# Designing a minibinder for a fish cystatin domain

A tryptophan on a helical stretch marks one edge of the site on this target, a cystatin domain-containing protein from Euteleosteomorpha. The starting binder has 74 residues and meets the site with two helices.

Target sequence: MEVKMLLLLTALEVGRAAGRHHGLSMPGSPSNISRNDATLQQVVLNAAHSFNNQSNDAFLFKPSAIHRAQRQVVKGIRYIVDFQISRTVCHKRDHIKDLSKCDLQPSGRLHQTFQCHLELWVIPWKHQSEILELLCKP

Starting binder: NNMTPEEKEKELARLHKIEKMLASMILNLVAYHKNKLEAGTIGDKEKKMVEEKLDKLLDEIDEVQKRILEVMAQ

Predicted structure:
């Protein structure tokens, strides 16, 4: 089943409930998870790779903070994450794949951060995942 | 089809409890699977059995979540 269908079902139910006088509870309410969760760290790192793949910037960005993270079990695991991504000293053209080796740009004209919102669906044991939304703003 | 508001609320409370239990079981078993894989302490037979159990739990929670939506629509 496509993750878009799962998210459309939950989004449609929220939209319908918002316009009606029903005491409705949406299934699978998200719950908070630790920012130090190892799976979450990898989820955010993979989102940074997706950001870099879509960006035209000359440098690689990496996660620099996680502000809030939730997950939800809805025919898979849906992660909802607010995090910060910051420009590093590594040039994109150098094809460095391990962002942990890339220091952040120091204060100055090359310093740049973005605030990002990620929604991701994953079934880890099937190696299935889909980024449902990655929206980053200065 | 014609549940009273009180019957609907009771049934939703029951279904949400089951959903929460299944979600916890899934998340705990995912953590177990990840831990054993990283530690290299899971054999192929056990790995397959755990993954099959996770698939069944996903089907069960999907059914419960569908039932919640059906009750909400009544």
């Amino acid at each position: 089943m496509e993750v878009k269908m799962l998210l459309l079902l939950t989004a449609l139910e929220v939209g319908r409930a918002a316009g009606r006088h029903h005491g409705l509870s949406m299934p699978g309410s998200p719950s908070n998870i630790s920012r130090n969760d190892a799976t979450l760290q990898q989820v955010v790192l993979n989102a940074a790779h997706s950001f870099n793949n879509q960006s035209n910037d000359a440098f690689l960005f990496k996660p620099s903070a996680i502000h809030r993270a939730q997950r939800q079990v809805v025919k898979g695991i849906r992660y909802i994450v607010d995090f910060q991504i910051s420009r590093t000293v590594c040039h994109k053209r150098d094809h460095i794949k391990d962002l942990s080796k890339c220091d952040l740009q120091p204060s100055g004209r090359l310093h740049q951060t973005f605030q990002c919102h990620l929604e991701l669906w994953v079934i880890p044991w099937k190696h299935q995942s889909e980024i449902l939304e990655l929206l980053c703003k200065p | 089809n014609n549940m009273t508001p009180e019957e609907k609320e009771k049934e939703l409370a029951r279904l949400h409890k089951i959903e929460k239990m299944l979600a916890s079981m899934i998340l705990n078993l995912v953590a177990y699977h990840k831990n054993k894989l990283e530690a290299g302490t899971i054999g192929d037979k056990e790995k397959k059995m755990v993954e099959e159990k996770l698939d069944k739990l996903l089907d069960e929670i999907d059914e419960v979540q569908k039932r919640i939506l059906e009750v909400m629509a009544q």

All structures and binding changes here come from computer prediction, with nothing measured at the bench. Each design edits the current lead, initially the starting binder.

## Trp125 and the Lys75 loop of the target

Problem: Binder Leu58 lies against target Lys75, Gly76, Ile123 and Trp125, and binder Asp62 meets that lysine. What do p.Leu58Gln and p.Asp62His do?

Solution: The pair is predicted to be strongly deleterious, leaving no reliable pose. Polar glutamine probably suits leucine's largely nonpolar surroundings poorly, though histidine may contribute.

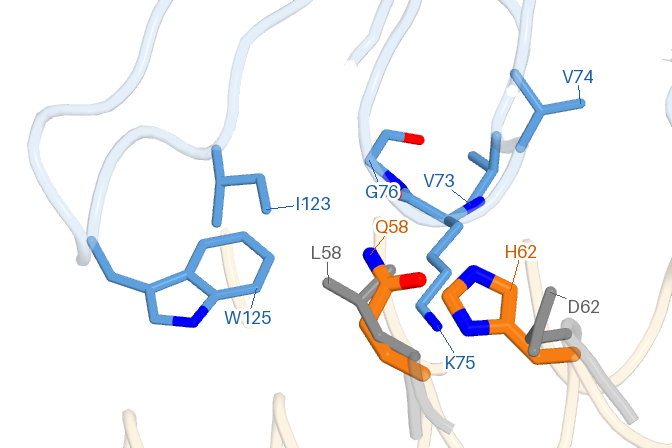
Edits p.Leu58Gln and p.Asp62His near target Lys75 and Trp125, with old side chains gray, new ones orange and target residues blue. Each close-up shows one of several predicted models, with close polar atoms joined by dashes; the discussion ignores those that don't recur across predictions.

Problem: Binder Glu19 contacts target Pro27 and hydrogen-bonds to the Gly28 backbone. Binder Asp55 hydrogen-bonds to target Trp125 and forms a salt bridge with Lys126. How do p.Glu19Val and p.Asp55Glu fare?

Solution: They are predicted to be highly deleterious, and the binder's placement becomes uncertain. Valine's side chain cannot hydrogen-bond, and glutamate may overshoot aspartate's partners.

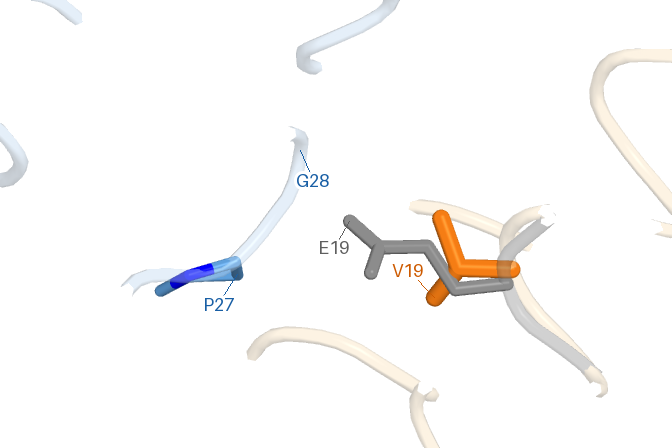
Edit p.Glu19Val beside target Pro27 and Gly28.

Problem: On binder helix 2, Leu54 touches target Trp125, and Leu69 touches target Glu13 and Pro27. What follows from p.Leu54Pro and p.Leu69Phe?

Solution: A deleterious effect is predicted, with no dependable pose. Proline may disrupt the helix, although its effect is not isolated.

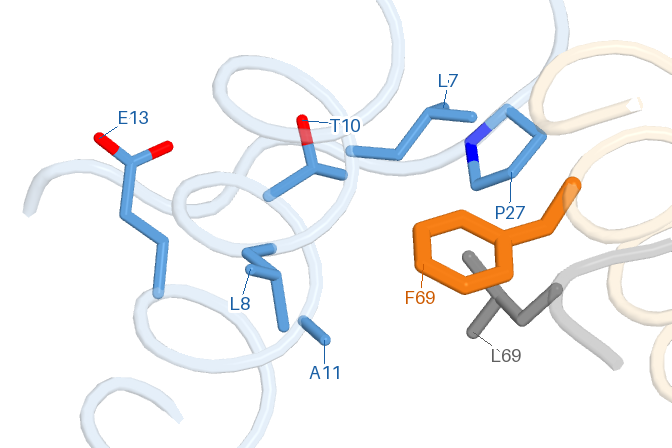
Edit p.Leu69Phe near target Glu13 and Pro27.

Problem: Binder Gln65 contacts target Pro27 and Val74 and hydrogen-bonds to the Val73 backbone. Binder Lys66 sits near target Lys75. What about p.Gln65Asn with p.Lys66Glu?

Solution: This design is predicted to be beneficial and becomes the current lead. The binder shifts: Asn65 keeps only target Pro27, and Glu66 has no stable partner. Its Glu19 loses hold of target Pro27 and Gly28, and its Lys34 leaves target Thr39. Relief of repulsion between the lysines may outweigh these losses.

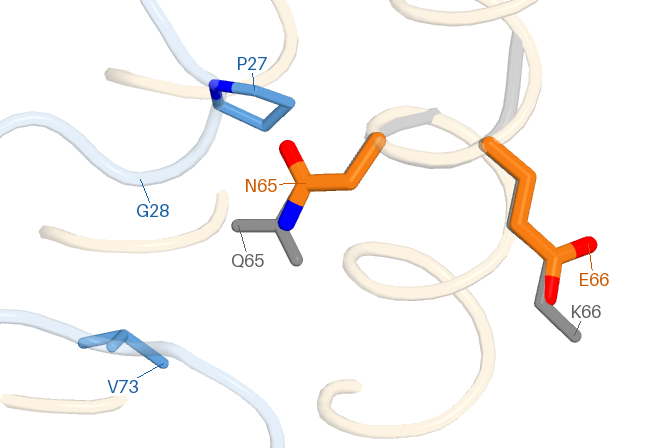
Edits p.Gln65Asn and p.Lys66Glu with target Pro27, Gly28 and Val73.

## Binder helix 1 and the rim

Problem: Binder Glu38 and Met72 only graze target Gln42 and Ser25, respectively. What is the effect of p.Glu38Asp and p.Met72Ile?

Solution: It is predicted to be severely deleterious, and no trustworthy pose emerges. Such faint contacts do not explain the loss.

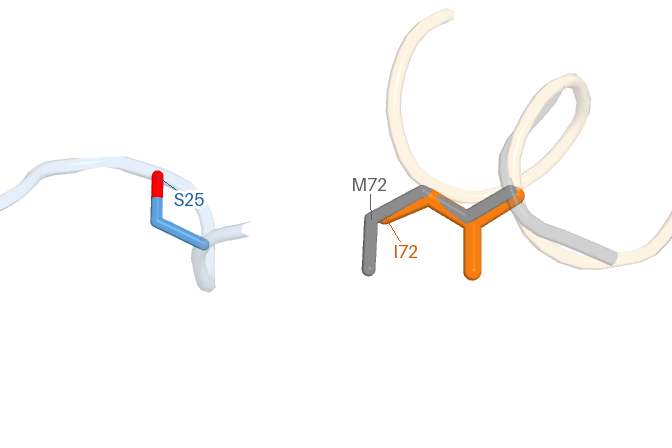
Edit p.Met72Ile beside target Ser25.

Problem: Binder Ala23 rests on target Val73, and binder Val30 on target Ile77 and Trp125. How do p.Ala23Leu and p.Val30Ile fare?

Solution: Together they are predicted to be strongly deleterious, with placement unresolved. Larger side chains may crowd an already close fit.

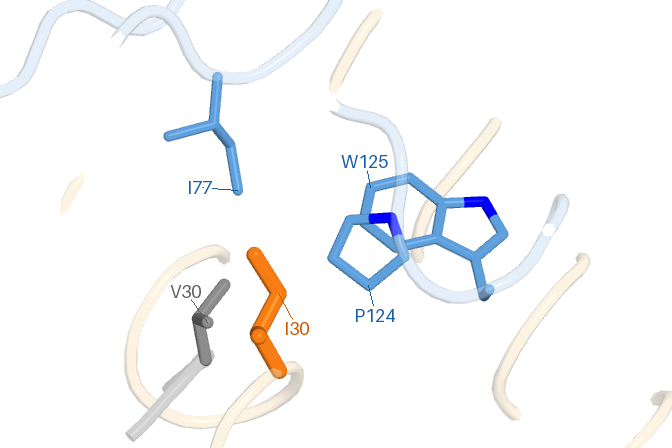
Edit p.Val30Ile with target Ile77, Pro124 and Trp125.

Problem: Binder Lys20 brushes target Ser29, while binder Tyr32 has no regular target partner. What do p.Lys20Phe and p.Tyr32His do?

Solution: A highly deleterious change is predicted, without a reliable pose. The old contacts offer no clear reason.

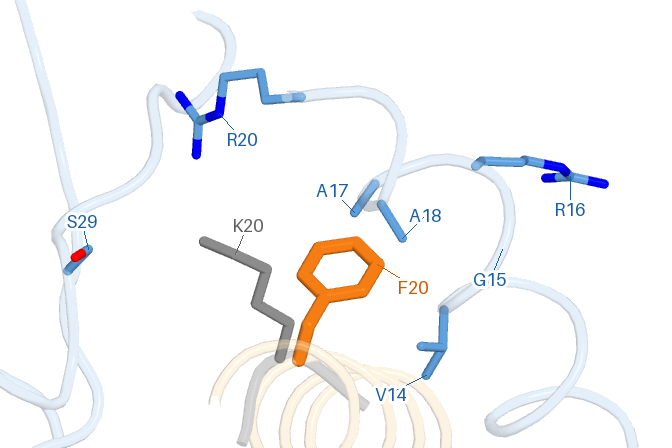
Edit p.Lys20Phe near target Arg16, Arg20 and Ser29.

Problem: Binder His16 skims target Gly23, Ser25 and Met26, and binder Asn28 makes no lasting contact. What comes of p.His16Phe and p.Asn28Asp?

Solution: The pair is predicted to be neutral, so the current lead stays. The pose moves and Phe16 just grazes target Pro27, suggesting that it remains peripheral.

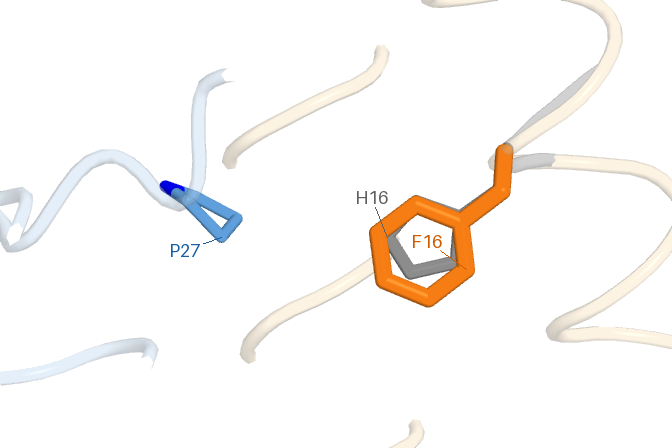
Edit p.His16Phe beside target Pro27.

## Around target Trp125 and the binder's outer surface

Problem: Binder Asn28 lacks a steady partner, while binder Asp55 bonds with target Trp125 and Lys126. What about p.Asn28Tyr with p.Asp55Gly?

Solution: This design is predicted to be severely deleterious and cannot be placed with confidence. A likely cause is glycine, which removes those bonds and tends to loosen helices.

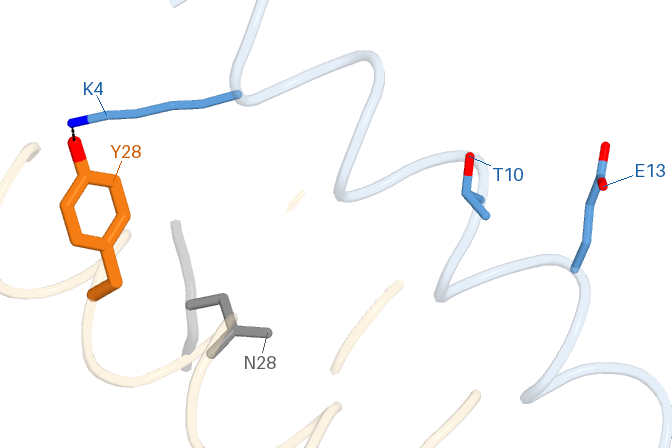
Edit p.Asn28Tyr with target Lys4, Thr10 and Glu13.

Problem: Neither Ser24 nor Asn28 of the binder consistently touches the target. How do p.Ser24Trp and p.Asn28His fare?

Solution: They are predicted to be strongly deleterious, with no settled pose. The contacts leave this unexplained.

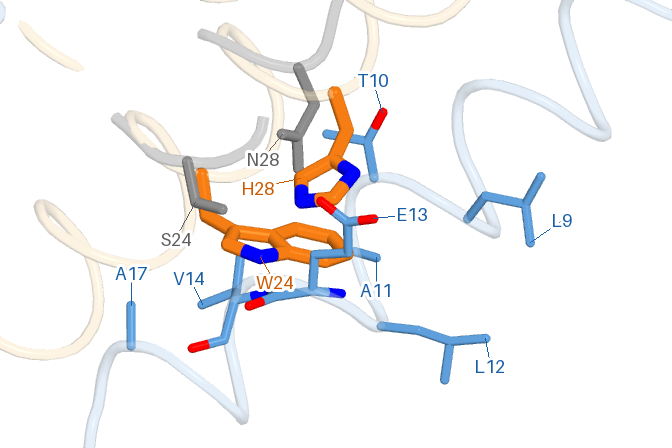
Edits p.Ser24Trp and p.Asn28His near target Leu9 through Val14.

Problem: Binder Glu46 has no stable target contact, and binder Asp55 engages target Trp125 and Lys126. What follows from p.Glu46Gln and p.Asp55Phe?

Solution: The result is predicted to be highly deleterious, and the pose is uncertain. All three replacements of Asp55 accompany large losses, suggesting that its length and charge both matter, though none is tested alone.

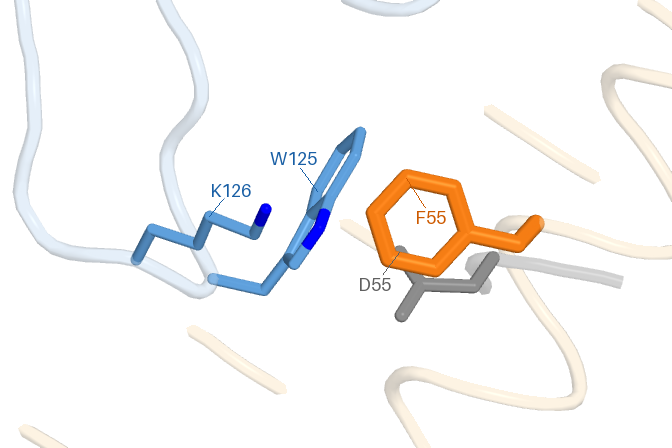
Edit p.Asp55Phe beside target Trp125 and Lys126.

Problem: Binder Glu51 leans on target Trp125, while binder Glu46 lacks a regular partner. What happens with p.Glu46Gln and p.Glu51Ala?

Solution: A severely deleterious effect is predicted, with no dependable placement. Alanine may cover too little of the ring, but p.Glu46Gln, shared with the previous design, could also be responsible.

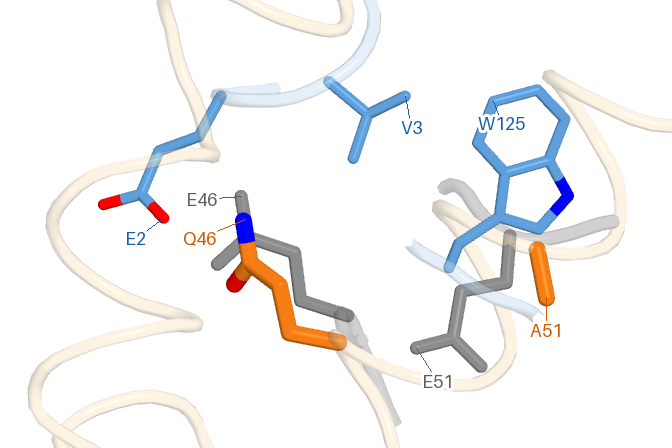
Edits p.Glu46Gln and p.Glu51Ala with target Glu2, Val3 and Trp125.

## The target's Val73 strand and its flanks

Problem: Binder Ile61 sits against target Val73, and binder Asp62 now only brushes target Lys75. What do p.Ile61His and p.Asp62Asn do?

Solution: They are predicted to be strongly beneficial, and this design becomes the current lead. In a shifted pose, His61 keeps target Val73 and Asn62 settles against target Lys75, while binder Ile26 eases off Val73. A better fit along the strand and loop is plausible, but neither edit can take sole credit.

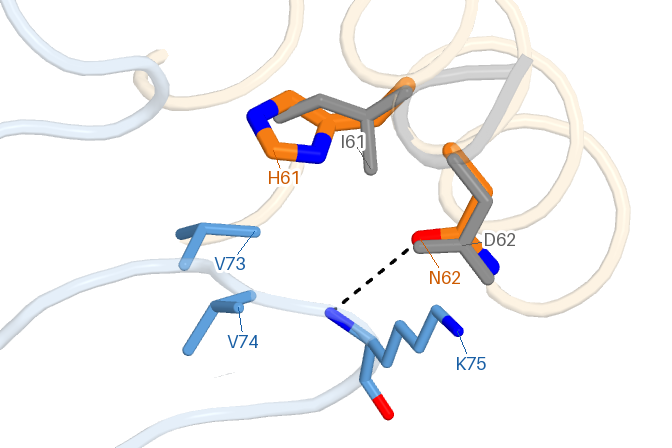
Edits p.Ile61His and p.Asp62Asn with target Val73, Val74 and Lys75.

Problem: Binder Glu51 and Leu54 both contact target Trp125. How do p.Glu51Ala and p.Leu54Ile fare?

Solution: The pair is predicted to be highly deleterious. Both positions still touch the tryptophan, and a shift returns binder Ile26 to target Val73. Contacts alone do not explain the loss, so side-chain shape may matter.

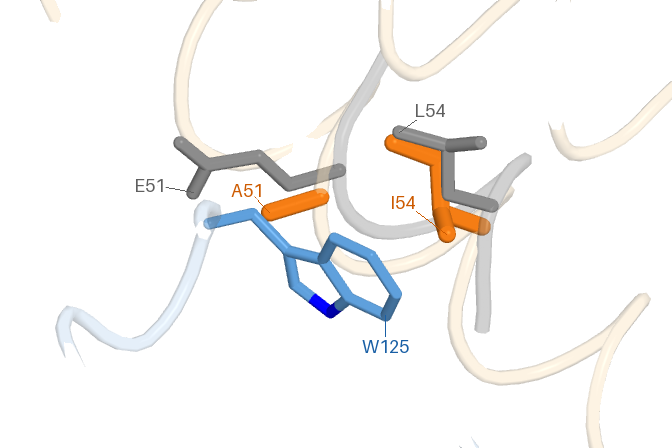
Edits p.Glu51Ala and p.Leu54Ile beside target Trp125.

Problem: Binder Leu27 spans target Arg71, Val73 and Ile77, and binder Glu51 meets target Trp125. What comes of p.Leu27Asn and p.Glu51Asp?

Solution: This design is predicted to be severely deleterious and has no reliable pose. Short polar side chains probably cover these nonpolar surfaces poorly.

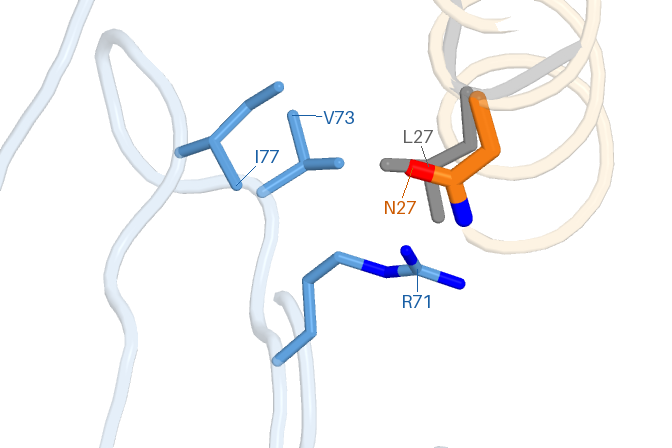
Edit p.Leu27Asn with target Arg71, Val73 and Ile77.

Problem: Binder Ala23 rests on target Val73, which binder Ile26 just reaches. What about p.Ala23Ile with p.Ile26Met?

Solution: A strongly deleterious outcome is predicted. Both new residues contact Val73, but the binder moves and its Leu27 and Val30 lose target Ile77. As with leucine earlier, bulk at position 23 may push the helix out of place.

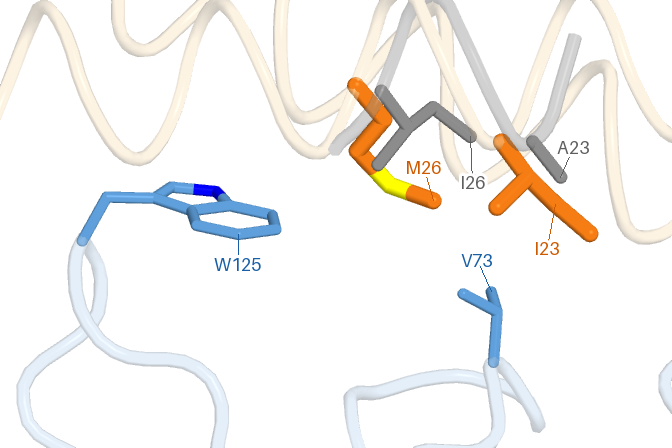
Edits p.Ala23Ile and p.Ile26Met with target Val73 and Trp125.

Problem: Binder Leu27 covers target Arg71, Val73 and Ile77, while binder Leu69 touches target Ala18 and Pro27. What do p.Leu27Ala and p.Leu69His do?

Solution: They are predicted to be deleterious. Ala27 merely grazes target Arg71, and His69 target Met26. As the pose shifts, binder Asn65 loses target Pro27 and binder Ile26 regains target Val73. Reduced hydrophobic packing is the likely cost.

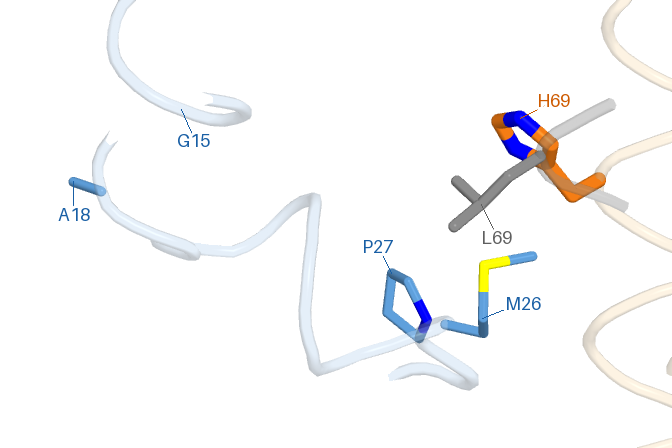
Edit p.Leu69His near target Ala18, Met26 and Pro27.

Problem: Binder Glu19 skims target Gly28, and binder His33 lies against target Trp125. How do p.Glu19Leu and p.His33Phe fare?

Solution: Together they are predicted to be highly deleterious. The binder repositions, with Leu19 on target Pro27 and Phe33 on target Trp125. These contacts give no clear cause, though both hydrophobic replacements of Glu19 accompany losses.

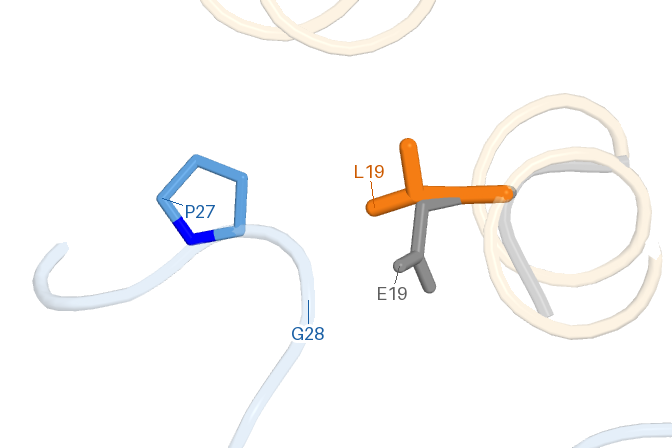
Edit p.Glu19Leu beside target Pro27 and Gly28.

## The whole interface

The best design carries p.Ile61His, p.Asp62Asn, p.Gln65Asn and p.Lys66Glu, all on helix 2. Its interface is confidently modelled, and its predicted binding is far better than the starting binder's.

Final binder: NNMTPEEKEKELARLHKIEKMLASMILNLVAYHKNKLEAGTIGDKEKKMVEEKLDKLLDEHNEVNERILEVMAQ

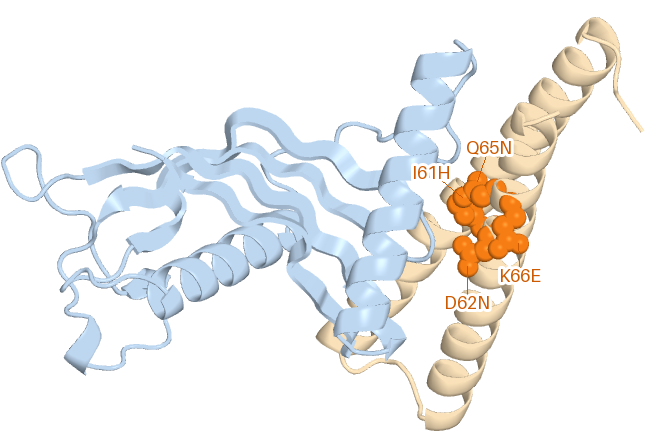
The final complex, with the target pale blue, the binder pale orange and side chains that differ from the start as orange spheres.

Because every edit comes paired, preferences at single positions are inferences. Against the target's Val73 and Ile77, the predictions favor a small Ala23 and aliphatic Leu27 and Val30 on the binder. Around target Trp125 they favor binder His33, Glu51, Leu54 and Leu58, with the short, acidic Asp55 also reaching target Lys126.

Near target Val73, Lys75 and Pro27, they favor polar His61, Asn62 and Asn65 on the binder, glutamate over lysine at 66, and nonpolar Leu69 and Met72 toward the helix end. They disfavor bulk at 23, hydrophobic residues at 19, proline or glycine within helix 2, and smaller or polar replacements for the interface leucines.